Engineer: The target is formate dehydrogenase from Gammaproteobacteria, possibly one domain of it: MKVSESSVEHLVKMANQIVANVPAITPEARIENAAAHMKRFWTPVMTAKLKEHASHGAGELSPEAVRAVGLV

The starting nanobody, numbered sequentially along its chain, is: QVQLQESGGGLVQAGGSLRLSCAASGSILSDNLAGWYRQAPGKEREFVATIDLFGDTDYADSVKGRFTISRDNAKNTVYLQMNSLKPEDTAVYYCAVWNPLPPFGGDDYYYWGQGTQVTVSS

Predicted complex (target, then binder):
């Protein structure tokens, strides 16, 4: 059991939370809006870490979060 | 409501050092990203440095190796240590703080200070 969460684990949780909660009319718009949020508010270091993680398998990313990361 | 107050700017000779501080009101710094930006007269505001909530940093190429961003969450303060200053570093320096998650209720996530002047003389 980890005493603290790794940065990648934290980024995964945040990406899932963004996709689940960003306002949107359609599922496609929700994915696009989540990606736009990450492009605007995350640093290149944060986005690079999450994209690298996703390239080795989605792990704990939701299917919609995987799609959003692909647009970042 | 977050308010940001920069300090530490001033006039310094080329090769000198300055340490900028950005004090944030309301204890939200630990949940946010922070950064420094600068704007010289007649130019667009440009990125200088960021620090994320994990302590990872990123720098503009023009300042890499000379500037160091850090933060002290207990003091709710972000710092920019600027070493080996050049006349090209002359600008108004702005602190920014923003949230990596949406507000889900519509409030603005980006907070800016009013800026502090740094002037590097040759």

Where does it sit?

Analyst: On a mostly helical surface. Binder CDR1 meets target Thr43 and Met46, CDR2 spans target Ser7 to Leu11 and Val45 to Lys49, and CDR3 covers target Met14 to Asn21 and His37 to Trp42. All structures and binding effects here are predicted, not measured.

Engineer: Does swapping binder aspartate 56 to methionine, in CDR2, improve complementarity?

Analyst: No, predicted binding worsens. Asp56 rests against target Val45 and forms a salt bridge with Lys49. Neutral methionine cannot keep that charge pair, which may be why the mutant has no reliable pose.

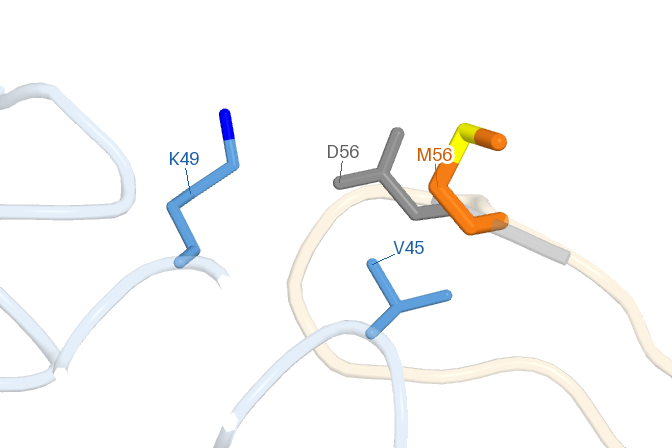
Aspartate 56 to methionine near target Val45 and Lys49, with the old side chain gray, the new one orange and target residues blue. Throughout, dashed lines are the polar contacts of just the one model drawn; only those that persist from model to model count as bonds in the text.

Engineer: Does threonine 50 to valine, also in CDR2, compromise binding relative to the running best?

Analyst: Yes, it is predicted to, and the pose becomes uncertain. Thr50 only grazes target Thr43, so the contacts offer little explanation.

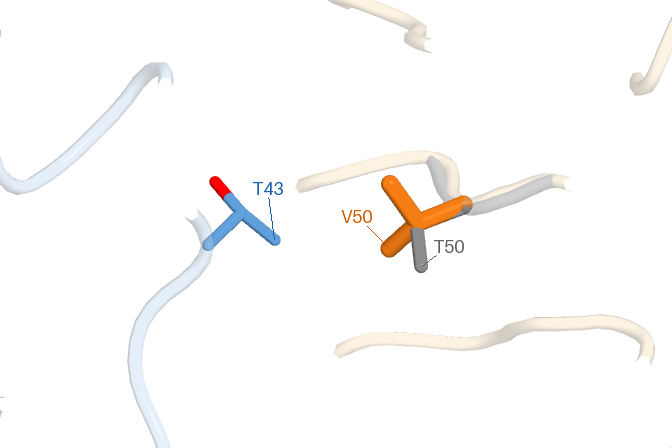
Threonine 50 to valine, laid onto the earlier pose, near target Thr43.

Engineer: What is the expected affinity change for leucine 33 to isoleucine, in CDR1?

Analyst: A large predicted increase, making this the running best. Both residues touch target Thr43 and Met46, while binder Leu53 gains Met46 and binder Leu101 loses Gln17. Branching nearer the backbone may fit this spot better.

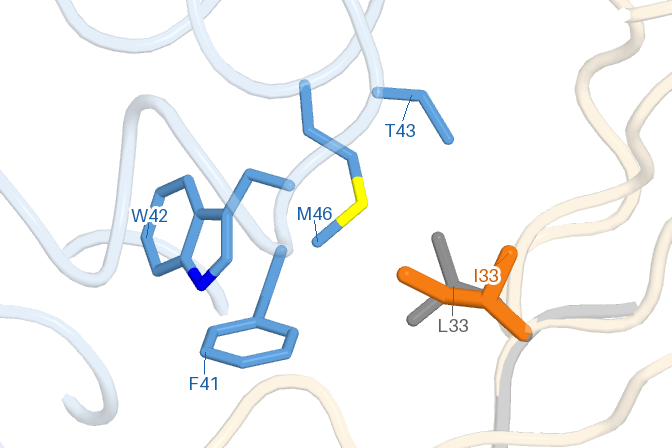
Leucine 33 to isoleucine near target Phe41, Trp42, Thr43 and Met46.

Engineer: Take three CDR3 swaps together: leucine 101 to phenylalanine, proline 102 to asparagine and proline 103 to isoleucine. Is my colleague right that this mutant binds more poorly?

Analyst: No, it is predicted to bind more strongly, and all three carry forward. Leu101 touches target Met14 and Ile18, whereas Phe101 reaches His10, Leu11, Met14, Trp42 and Met46. Asn102 gives up proline's hold on target Ile18 and most of His37. Ile103 covers both, plus Asn21 and Val22, where Pro103 has no lasting contact. Broader hydrophobic coverage may help, but no single swap can take the credit.

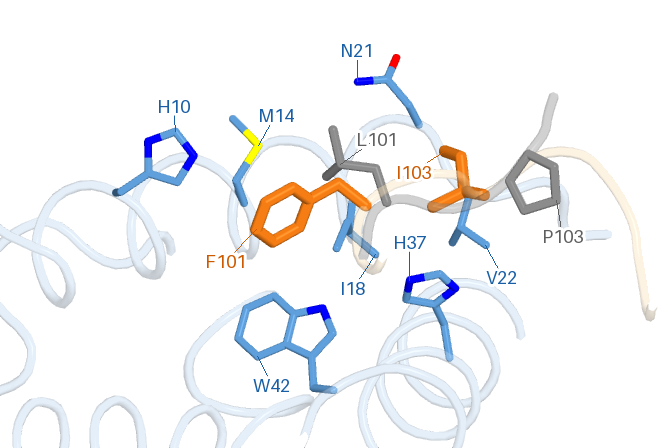
Leucine 101 to phenylalanine and proline 103 to isoleucine among target His10, Met14, Ile18, Asn21, Val22, His37 and Trp42.

Engineer: If isoleucine 33 to alanine were the only difference, would binding stay the same?

Analyst: No, predicted binding drops sharply. Alanine loses the contacts with target Thr43 and Met46, presumably because a methyl group cannot reach them.

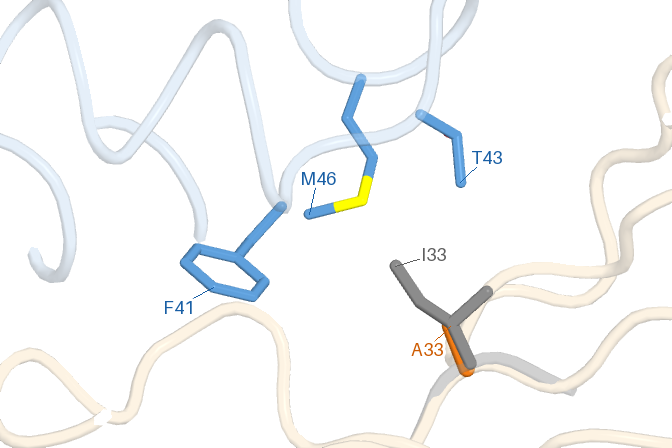
Isoleucine 33 to alanine near target Phe41, Thr43 and Met46.

Engineer: Does phenylalanine 101 to alanine improve the fit?

Analyst: No, predicted binding is about unchanged, and Phe101 stays. Alanine retains only target Met14, while binder Leu53 picks up Met46 and binder Pro100 picks up Met14. These neighbors may compensate, so the ring seems dispensable despite its broad reach.

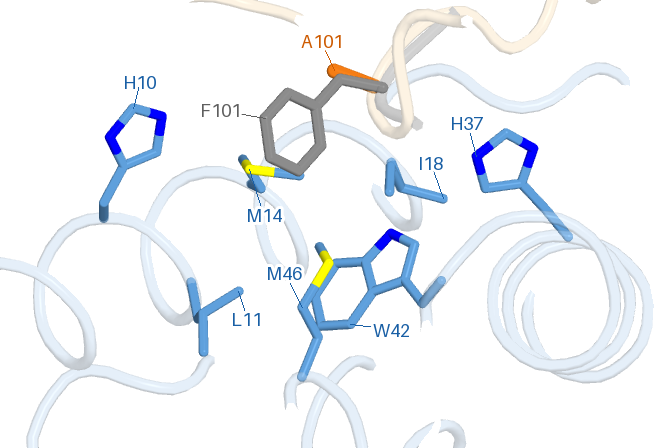
Phenylalanine 101 to alanine near target His10, Leu11, Met14, Trp42 and Met46.

Engineer: Does aspartate 52 to serine, in CDR2, compromise binding?

Analyst: Yes, severely in the prediction, with no dependable pose. Asp52 lies against target Met46 without a salt bridge, so contacts alone don't explain a loss this large.

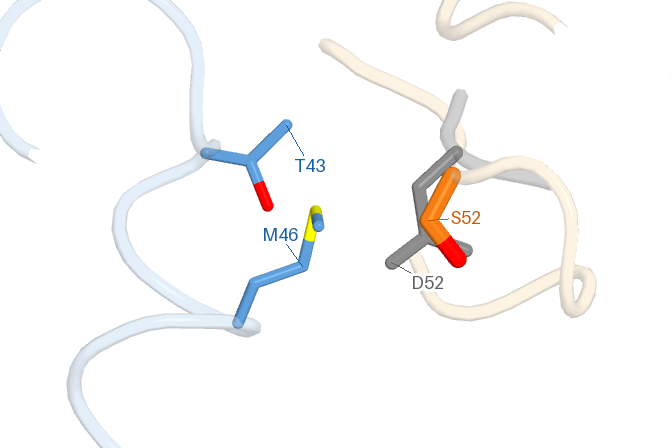
Aspartate 52 to serine near target Thr43 and Met46.

Engineer: What affinity change is expected for aspartate 56 to serine?

Analyst: A large predicted decrease, and the pose is unresolved. Serine is polar but, like methionine, uncharged, which suggests that target Lys49 needs an acidic partner.

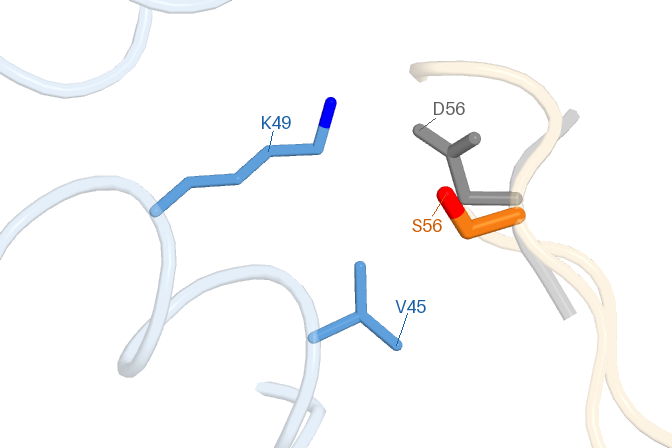
Aspartate 56 to serine near target Val45 and Lys49.

Engineer: My colleague thinks isoleucine 33 to valine weakens binding. Do you agree?

Analyst: No, predicted binding strengthens, and this becomes the running best. Valine keeps target Thr43 but lets go of Met46. The contacts don't explain the gain, though a compact branched side chain may sit more comfortably here.

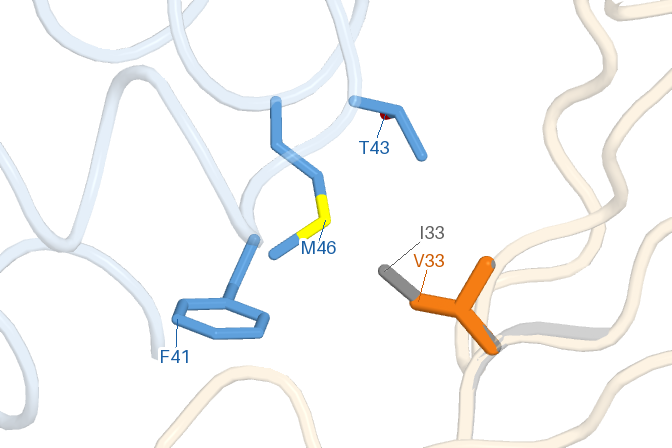
Isoleucine 33 to valine near target Phe41, Thr43 and Met46.

Engineer: With aspartate 52 to tyrosine as the only change, would binding hold steady?

Analyst: No, it is predicted to fall steeply, with no trustworthy pose. Both a smaller and a larger replacement fare badly, so aspartate's shape or charge may matter beyond its contact with target Met46.

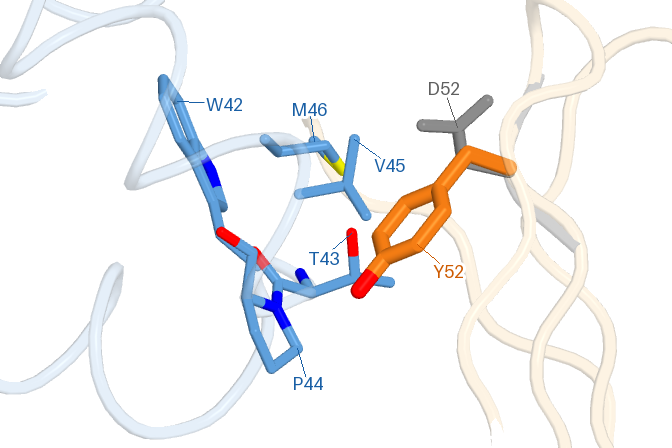
Aspartate 52 to tyrosine, laid onto the earlier pose, near target Trp42 through Met46.

Engineer: Does combining phenylalanine 54 to threonine in CDR2, phenylalanine 101 to tyrosine and asparagine 102 to valine improve complementarity?

Analyst: No, predicted binding is much worse, and the placement is uncertain. Threonine removes the ring covering target Ser7, His10 and Leu11, tyrosine adds a hydroxyl in largely hydrophobic surroundings, and valine replaces a residue that only brushes His37. Their effects cannot be separated.

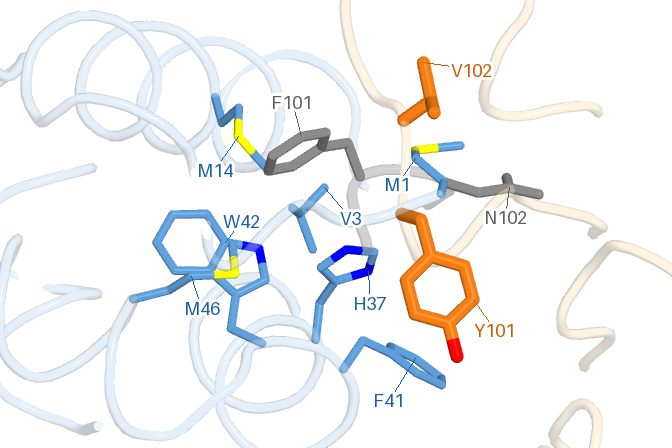
Phenylalanine 101 to tyrosine and asparagine 102 to valine, with target residues including Met14, His37, Phe41, Trp42 and Met46.

Engineer: Does valine 33 to arginine compromise binding?

Analyst: Yes, heavily in the prediction, and no convincing pose emerges. A long, charged side chain probably cannot fit where valine nestles against target Thr43.

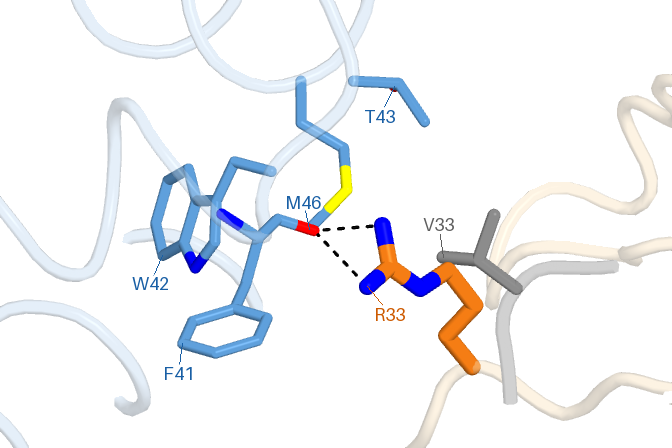
Valine 33 to arginine near target Phe41, Trp42, Thr43 and Met46.

Engineer: What should affinity do with tyrosine 110 to valine, in CDR3?

Analyst: It is predicted to rise, so Val110 joins the running best. Tyr110 leans on target Phe41, but valine hardly reaches it, and binder Tyr109 loses that contact too. The contacts leave this improvement unexplained.

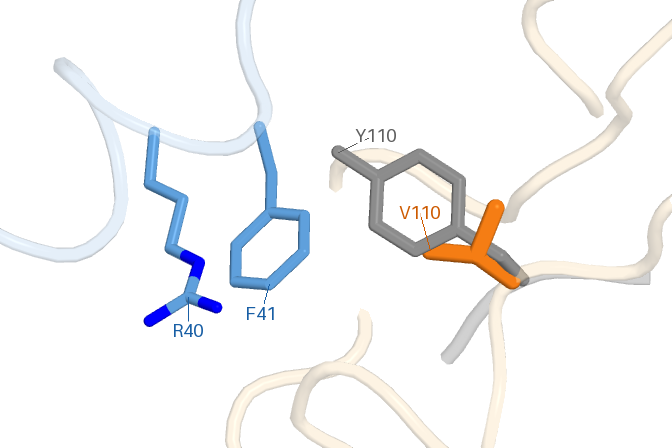
Tyrosine 110 to valine near target Arg40 and Phe41.

Engineer: My colleague expects weaker binding from threonine 50 to arginine, phenylalanine 101 to isoleucine and CDR3's phenylalanine 104 to lysine together. Is that your view?

Analyst: Yes, predicted binding is far weaker. Arg50 now presses on target Thr43 and Pro44, Ile101 touches only Met14 and Ile18, and Lys104 loses phenylalanine's contact with Pro23. Binder Tyr109 and Val110 regain target Phe41. The added positive charges might be unwelcome, but no swap is isolated.

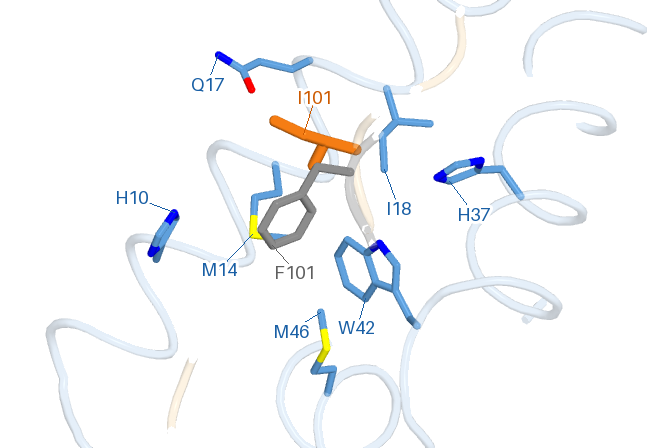
Phenylalanine 101 to isoleucine, with target residues including His10, Met14, Ile18, Trp42 and Met46.

Engineer: If phenylalanine 54 to tyrosine were the sole difference, would binding remain the same?

Analyst: Yes, roughly, in the prediction, so Phe54 stays. Either ring covers target Ser7, His10 and Leu11. Tyrosine adds a hydrogen bond to His10, which perhaps only repays the cost of taking its hydroxyl away from water.

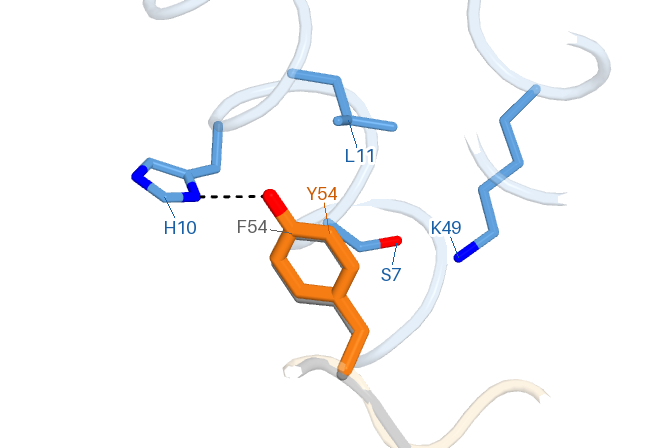
Phenylalanine 54 to tyrosine near target Ser7, His10, Leu11 and Lys49.

Engineer: Does proline 100 to asparagine, in CDR3, improve the fit?

Analyst: No, predicted binding worsens greatly, and the pose is in doubt. Pro100 touches target Met46, and its backbone hydrogen-bonds to His37 and Trp42. Its rigid ring probably holds the loop in shape for those bonds.

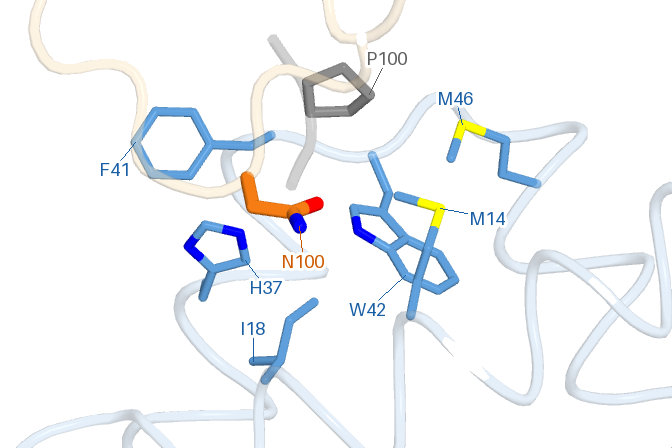
Proline 100 to asparagine, with target residues including His37, Trp42 and Met46.

Engineer: Does isoleucine 103 to arginine compromise binding?

Analyst: Yes, the predicted loss is large. Arginine keeps none of isoleucine's contacts with target Ile18, Asn21, Val22 and His37. Binder Phe104 picks up Asn21 and Val22, but binder Phe101 loses Leu11 and Trp42. This partly hydrophobic patch seems poorly suited to a long, charged side chain.

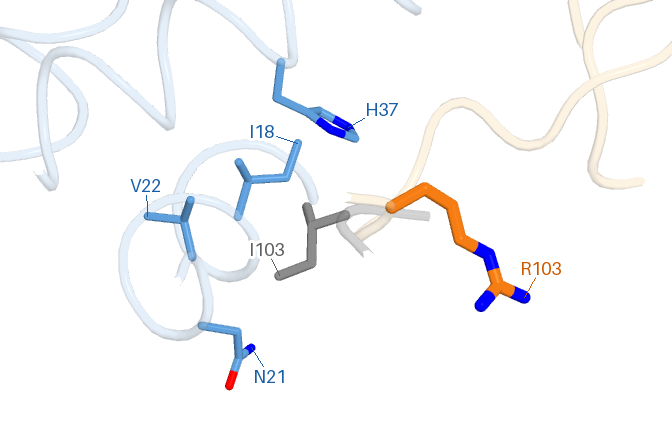
Isoleucine 103 to arginine near target Ile18, Asn21, Val22 and His37.

Engineer: What affinity change is expected for phenylalanine 104 to tyrosine?

Analyst: None to speak of in the prediction, so Phe104 stays. Both rings rest on target Pro23, and the hydroxyl finds no new partner.

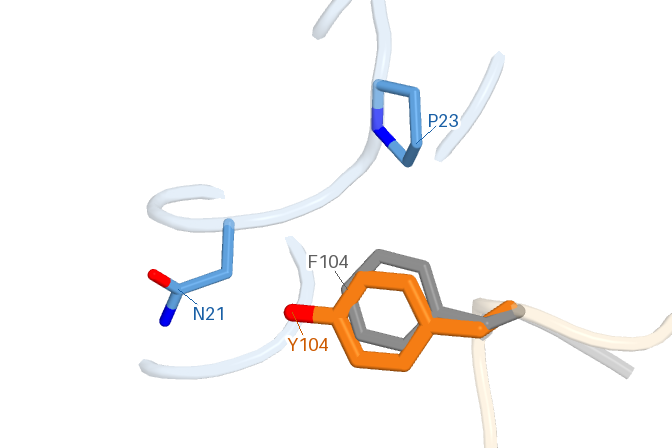
Phenylalanine 104 to tyrosine near target Asn21 and Pro23.

Engineer: Which design is best overall?

Analyst: The one carrying Val33, Phe101, Asn102, Ile103 and Val110. It has a confidently modelled interface and far better predicted binding than the start. Its sequence is: QVQLQESGGGLVQAGGSLRLSCAASGSILSDNVAGWYRQAPGKEREFVATIDLFGDTDYADSVKGRFTISRDNAKNTVYLQMNSLKPEDTAVYYCAVWNPFNIFGGDDYVYWGQGTQVTVSS

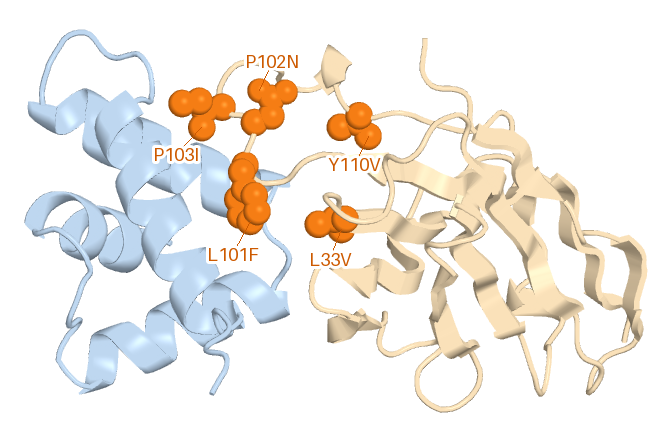
The final complex, with the target pale blue, the binder pale orange and side chains that differ from the start as orange spheres.

Engineer: So what does this target want from a binder?

Analyst: The predictions favor a compact branched residue at binder position 33 against target Thr43, aspartate at 52 beside Met46, and aspartate at 56 paired with Lys49. They also favor proline at 100, with its backbone bonded to target His37 and Trp42, and isoleucine at 103 on the Ile18 and Val22 patch.

Either phenylalanine or tyrosine suits binder positions 54 and 104, position 101 tolerates alanine, and valine beats tyrosine at 110. Binder Trp98 on target Phe41, Asp58 on Pro44 and Asp107 paired with Arg40 also form part of the interface, though no swap tests them.

The predictions argue against arginine at 33 or 103, alanine at 33, valine at 50, and replacing Asp52, Asp56 or Pro100. Extra contacts alone are no guarantee of better predicted binding.